The target was thioredoxin from Bacillales.

Target sequence: MQEYVELTELLTDIEGHPLSLLFIKTANCGVCDVTYVRTVELLKQYPQVKSMVASMEKMPNLSGEFLVFTAPAILLFMDGKEVFRQARFVSFDKLENVLKLTVDAT

Starting minibinder sequence: EIEVKLKPKINLYGKYPEVAQFEFFRNGELFAFANFFFKENGEYKYRIDAEDDEAELYVKRKIEKLLKEAKKEYEKFIRKKR

In silico complex, binder last:
Amino acid sequence: MQEYVELTELLTDIEGHPLSLLFIKTANCGVCDVTYVRTVELLKQYPQVKSMVASMEKMPNLSGEFLVFTAPAILLFMDGKEVFRQARFVSFDKLENVLKLTVDAT
Amino acid sequence: EIEVKLKPKINLYGKYPEVAQFEFFRNGELFAFANFFFKENGEYKYRIDAEDDEAELYVKRKIEKLLKEAKKEYEKFIRKKR
């Protein structure tokens, strides 16, 4: 995944791609690390999706912009519009189903 | 068996800079959050993050009560800013 440290660049790339996934993490978060690895493996099947990662510590304005206060968080965007999210309690079955639907729609 | 902890979390960025977070524990294990986001004009949004649909429904049933507590924390924060 491409890492972002500036909100403006992140927002520009979300708007600039038909499909994008934002992974939000925090430091010292074992659940984030496990979820990240599984997400990277899943996205190998969906190369059309722009994958992005950002850290709440490195980009503290994430929470106010996306209304995210728990990590890990996964947000999916179609044409710059948020269509799906999960925070803390990630279901990979739901995530994969939404990925299939969004890829088929593009 | 269910314990609810309020954590006032202040975030100074975005349209809704002030936050009140409620953590929901069942037998000491976190199973849901309710997050409230406030504007200075009193507008608010909330988000529920829950482990499953039953947990989300449980939290939804508590939203009106939690909103009252969240507003109290927000009003305390606004008064301290002055």
């Amino acid at each position: 995944m491409q890492e972002y440290v500036e909100l403006t660049e992140l927002l520009t790339d979300i708007e600039g791609h038909p499909l994008s996934l934002l992974f939000i993490k925090t430091a010292n978060c074992g659940v984030c690390d496990v979820t990240y690895v599984r997400t990277v493996e899943l996205l190998k099947q969906y190369p059309q999706v722009k994958s992005m990662v950002a850290s709440m510590e490195k980009m503290p304005n994430l929470s106010g912009e996306f209304l995210v206060f728990t990590a890990p968080a996964i947000l999916l965007f179609m044409d710059g519009k948020e269509v799906f999210r999960q925070a803390r309690f990630v279901s990979f079955d739901k995530l994969e189903n939404v990925l299939k639907l969004t890829v088929d729609a593009t | 068996e269910i314990e609810v902890k309020l954590k006032p979390k202040i975030n100074l960025y975005g349209k809704y800079p002030e936050v009140a977070q409620f953590e929901f524990f069942r037998n000491g294990e976190l199973f849901a959050f309710a997050n409230f986001f406030f504007k200075e004009n009193g507008e608010y949004k909330y988000r529920i993050d829950a482990e499953d649909d039953e947990a989300e429904l449980y939290v939804k049933r508590k939203i009106e009560k939690l909103l009252k507590e969240a507003k109290k924390e927000y009003e305390k924060f606004i008064r301290k800013k002055r």

All structures here were computed models of the target with its binder, and all binding outcomes were predictions drawn from them rather than measurements.

The first design changed the binder's F to Y at position 31, A to I at position 32 and E to R at position 51. It was predicted to bind worse than the starting binder, which remained the incumbent. Binder E51, in a loop, had rested against target F89, while F31 and A32 on strand 3 had grazed it. Larger side chains may have crowded that ring, but the model gave no reliable placement in which to check.

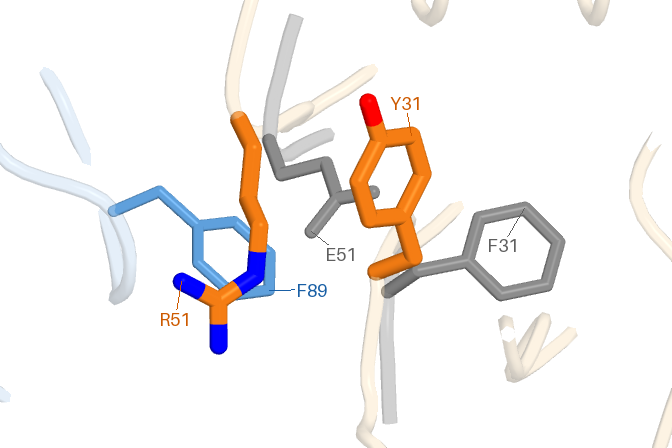
E to R at position 51 and F to Y at position 31 near target F89, with old side chains in gray, new ones in orange and target residues in blue. Dashes in these pictures mark polar contacts in a single prediction; the description keeps to bonds found in a majority of the models.

With V to R at position 19 and F to L at position 31, the modelled interaction got weaker. Binder V19, on strand 2, had lain against target F69. The new complex was uncertain, though a long, charged arginine was plausibly a poor substitute for a compact nonpolar contact.

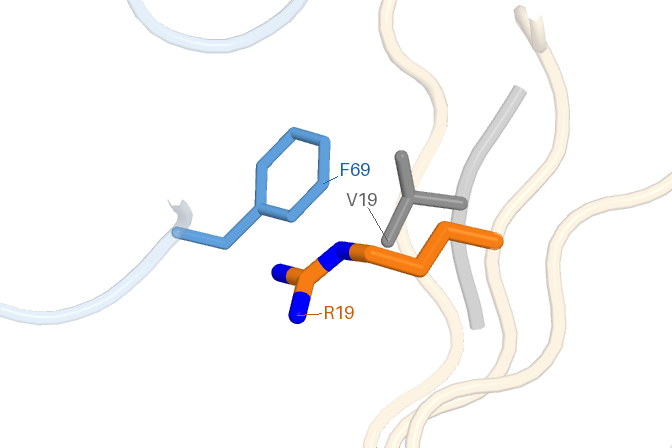
V to R at position 19, beside target F69.

Next came K to E at position 9, N to L at position 11 and Y to G at position 13. This design was predicted to bind better and became the incumbent. On strand 1, position 9 gave up its contact with target F69, and position 11 its hydrogen bond to target S63. In the loop, Y13 had leaned on target N61, whereas glycine only skimmed that area. In exchange, binder I10 and L12 met target F69, and binder K15 reached target E65. A more flexible loop may have let the segment resettle, though no edit was tested alone.

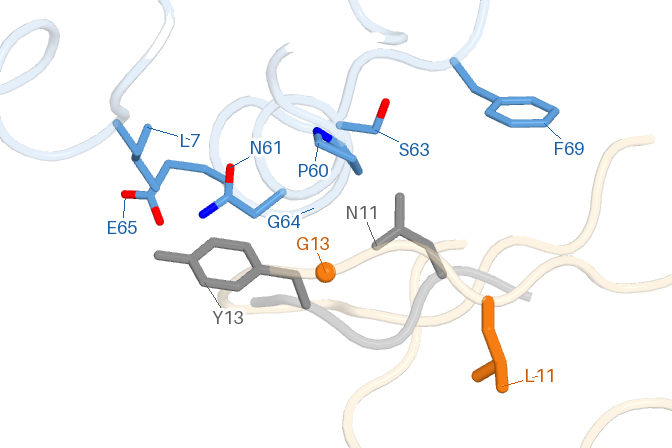
Y to G at position 13 and N to L at position 11, with target P60, N61, S63, G64, E65 and F69.

The pairing of D to T at position 49 with A to M at position 50 was strongly disfavored by the calculation. On strand 4, binder D49 had hydrogen-bonded to target T70 and touched target A87, while binder A50 had brushed target F89. No dependable arrangement emerged, perhaps because threonine could not reproduce the carboxylate's bond or methionine needed too much room.

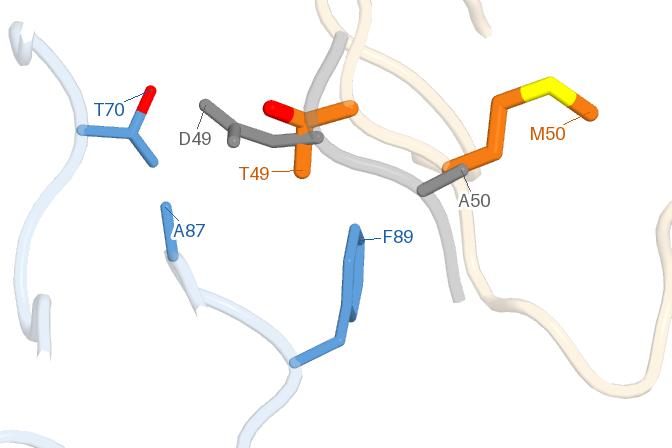
D to T at position 49 and A to M at position 50, with target T70, A87 and F89.

Another design combined I to V at position 10, E to F at position 18 and Y to V at position 74, and was predicted to bind far worse. Of these binder residues, only I10 had held a steady target contact, with F69. Shortening it, or removing a large ring from the binder's helix at position 74, might have mattered, but the uncertain model left the size of the loss unexplained.

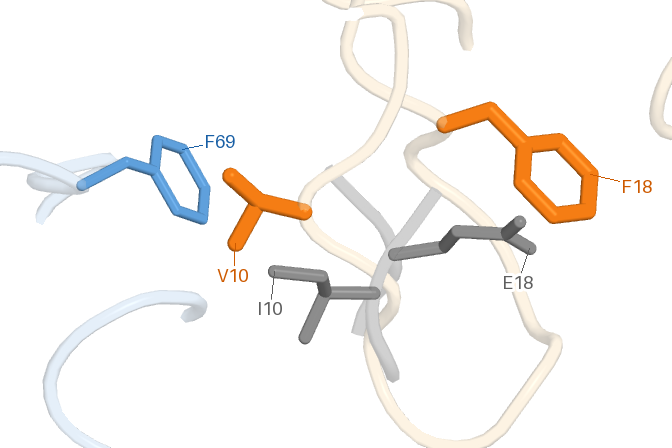
I to V at position 10 and E to F at position 18, with target F69.

After G to K at position 13, V to E at position 19 and F to R at position 37, the modelled interaction became much weaker. Binder F37, on strand 3, had covered target L67, V68 and F69, with binder V19 also against that last ring. The binder could no longer be placed reliably. Charged groups are costly to shield from water, so they probably suited this nonpolar patch badly.

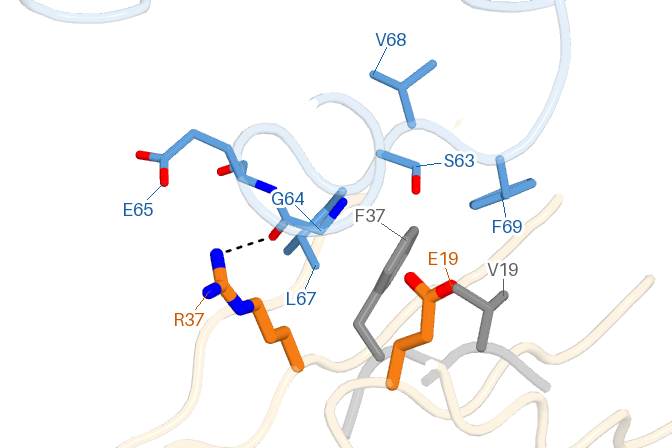
F to R at position 37 and V to E at position 19, with target residues including L67, V68 and F69.

The edits E to F at position 18 and R to F at position 47 were strongly favored by the calculation, and both were carried forward. On strand 4, binder R47 had touched target L67 while holding its positive charge near target R85. Phenylalanine lay against both, suggesting that it relieved repulsion and added nonpolar contact. Position 18 had no stable target contact before or after, although an indirect contribution remained possible. Elsewhere, binder E9 and L11 took over from I10 and L12 at target F69, binder L11 also met target G64, and binder K15 left target E65.

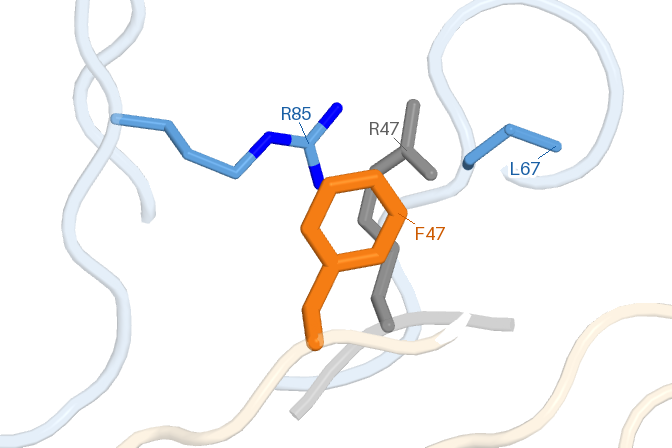
R to F at position 47, with target L67 and R85.

A design with K to F at position 45 and F to E at position 47 was predicted to bind far worse than the new incumbent. The binder sat differently: position 45 lost its faint contact with target L67, and E47 merely grazed target G30 and V31. Glutamate might have been expected to pair with target R85, but the result suggested that nonpolar coverage counted for more here than an opposite charge.

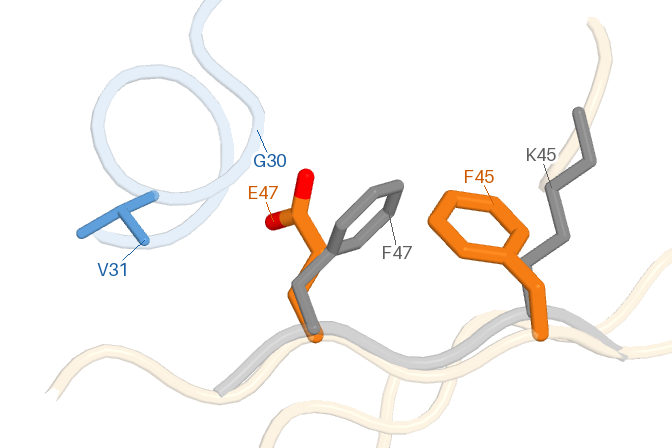
F to E at position 47 and K to F at position 45, with the binders overlaid beside target G30 and V31.

Changing Q to S at position 21, D to M at position 49 and E to Y at position 51 made the modelled interaction much weaker. In the incumbent, binder Q21 on strand 2 touched target F69 and hydrogen-bonded to target T70, while binder D49 now bonded to the backbone of target A87. Methionine could not replace that bond, and serine was perhaps too short, though no trustworthy complex was available to confirm either explanation.

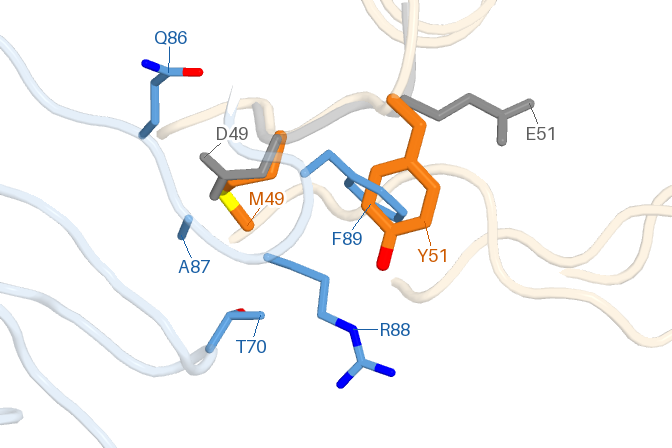
D to M at position 49 and E to Y at position 51, overlaid on the earlier complex with target T70, Q86, A87, R88 and F89.

The combination of L to P at position 11 and F to T at position 31 was heavily disfavored in the calculation. Binder L11 had nestled against target G64 and F69, and proline kept neither contact. Position 31 still brushed target F89. The visible loss therefore lay at position 11, where proline, with its constrained backbone and missing amide hydrogen, may also have distorted strand 1.

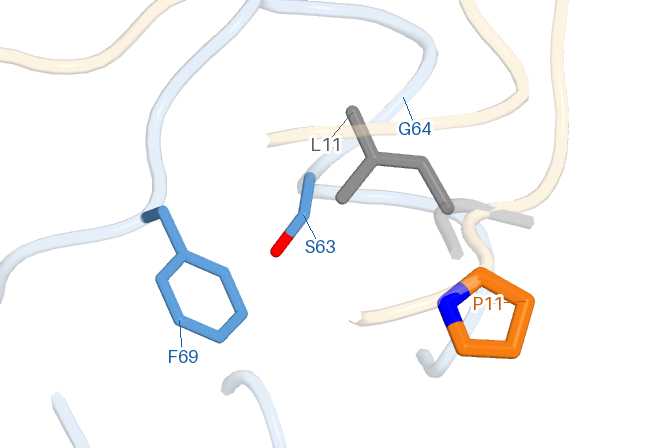
L to P at position 11, with target S63, G64 and F69.

With V to L at position 19 and E to W at position 51, predicted binding was essentially unchanged, and the incumbent stayed. Leucine kept the contact with target F69, and tryptophan the one with target F89. However, binder Q21 let go of target F69 and T70, and binder L30 of target F89. The larger side chains seemed tolerated, without net benefit.

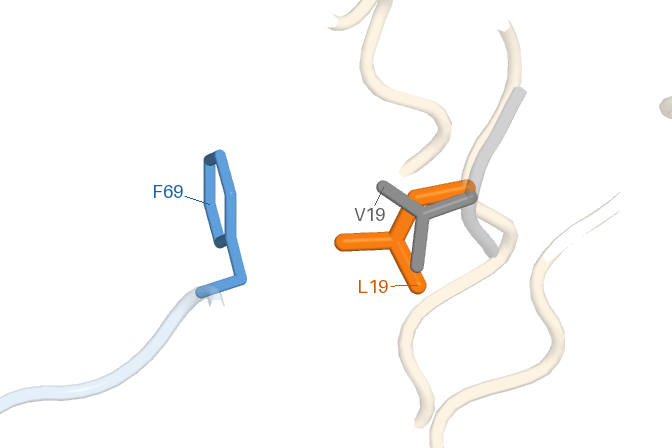
V to L at position 19, beside target F69.

The next design carried L to S at position 11 and Y to I at position 16. It was predicted to bind much worse. Binder L11 had contacted target G64 and F69, and Y16 in the binder's loop had rested on target L67. Both edits shrank side chains serving the nonpolar patch, which may explain why the model found no convincing fit.

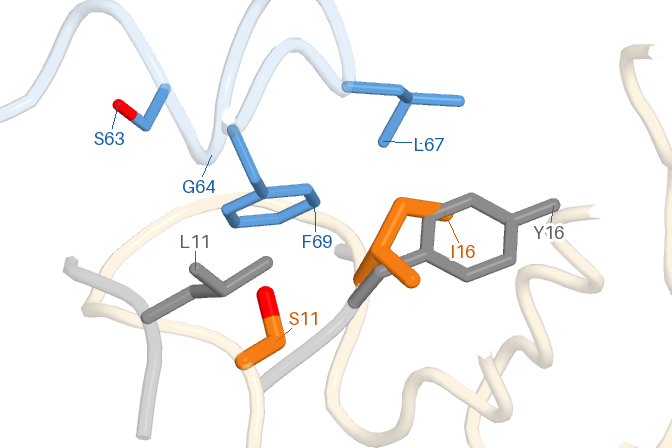
L to S at position 11 and Y to I at position 16, with target S63, G64, L67 and F69.

When Q to S at position 21 was joined by N to Y at position 35, the modelled interaction weakened sharply. Serine lost the hydrogen bond to target T70 and scarcely reached target F69. On strand 3, tyrosine bonded to target T70 as asparagine had, and also pressed against it and F69. Yet binder L11 lost target G64, binder L12 lost its backbone-to-backbone hydrogen bond with that glycine, and binder D49 lost its bond to target A87. The bulky ring may have gained local contact while displacing the binder elsewhere.

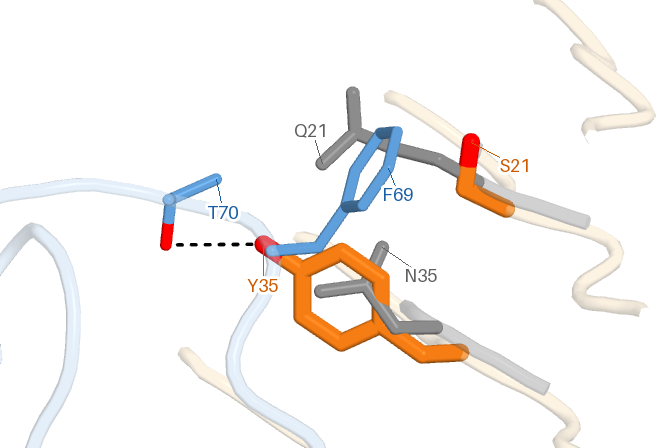
N to Y at position 35 and Q to S at position 21, with target F69 and T70.

The edits K to M at position 15 and F to P at position 37 strengthened the modelled interaction, giving a new incumbent. Their own partners were unchanged: position 15 grazed target G64, and position 37 lay on target L67 and F69. Around them, binder N35 and F47 gained contact with target F69 as binder E9 and Q21 lost it, and Q21 also released target T70. Proline often disrupts strands, but here its small nonpolar ring may have let neighbours approach. Its contribution could not be separated from methionine's.

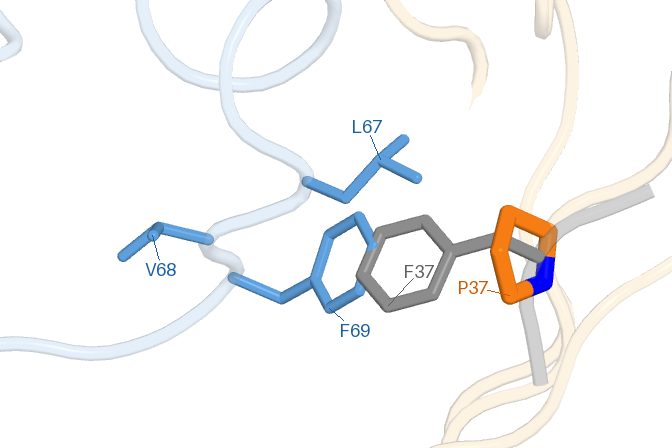
F to P at position 37, with target L67, V68 and F69.

A design bearing F to S at position 33, N to I at position 35 and E to N at position 51 was predicted to bind far worse. Binder F33, on strand 3, had spanned target T70, R88 and F89, and serine held none of them. Positions 35 and 51 kept their partners. Binder Q21 regained target F69, but binder P37 and F47 lost it, and binder D49 lost its bond to target A87. Removing the aromatic ring was a plausible cause, though it was not isolated.

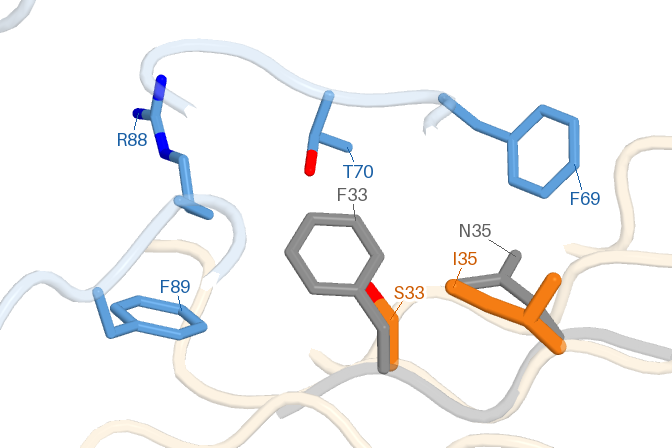
F to S at position 33 and N to I at position 35, with target F69, T70, R88 and F89.

Together, L to K at position 12, P to Y at position 37 and F to R at position 47 were strongly disfavored by the calculation. Lysine preserved the contact with target P60 and the backbone bond to target G64. Tyrosine touched target L67 and hydrogen-bonded to its backbone, but left target F69, which binder Q21 picked up. Arginine lost target L67 and F69 and again put positive charge beside target R85. Repulsion and poorer nonpolar coverage probably outweighed the new bond.

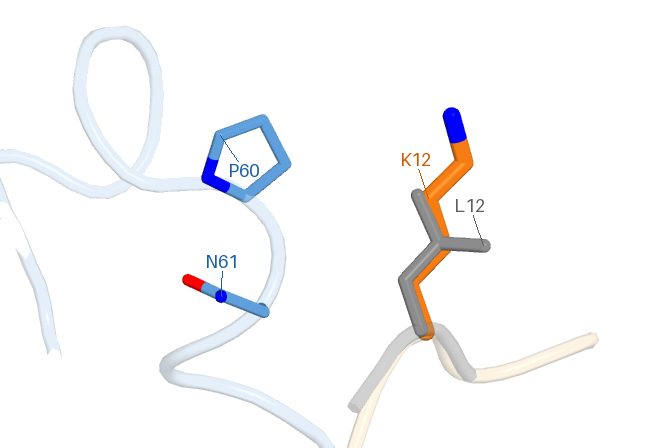
L to K at position 12, with target P60 and N61.

The best design overall was thus the incumbent carrying E9, L11, G13, M15, F18, P37 and F47. It was predicted to bind far better than the starting binder, and its interface was modelled with confidence.

Final sequence: EIEVKLKPEILLGGMYPFVAQFEFFRNGELFAFANFPFKENGEYKYFIDAEDDEAELYVKRKIEKLLKEAKKEYEKFIRKKR

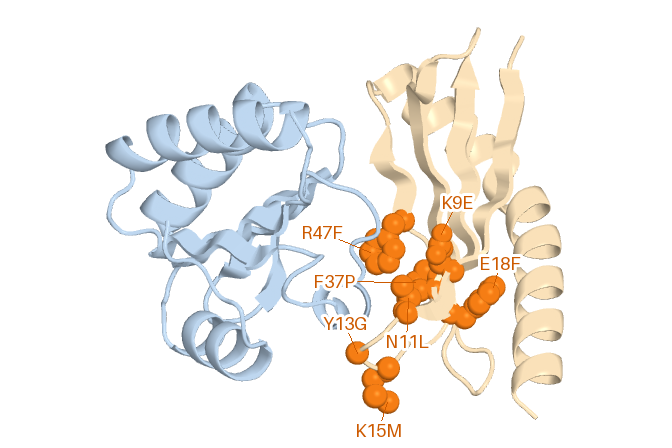
The whole final complex, with the target in pale blue, the binder in pale orange and side chains that differ from the start as orange spheres.

Above all, the predictions favored nonpolar coverage of target L67 and F69. On the binder, that meant leucine at 11, tyrosine at 16, valine or leucine at 19, a compact nonpolar residue such as proline at 37, and phenylalanine at 47, beside target R85. They also favored keeping an aromatic ring at binder position 33 against target T70, R88 and F89, whereas position 51 accepted glutamate or tryptophan. Polar links completed the preferred interface: the backbone of binder L12 to target G64, binder D49 to the backbone of target A87, and an untested salt bridge from binder D53 to target K94.

The disfavored designs put charge at binder positions 19, 37 or 47, placed serine or proline at 11, replaced D49, removed the ring at 33 or added bulk at 35. Because the edits always came in groups, each of these preferences remained an inference from combined changes.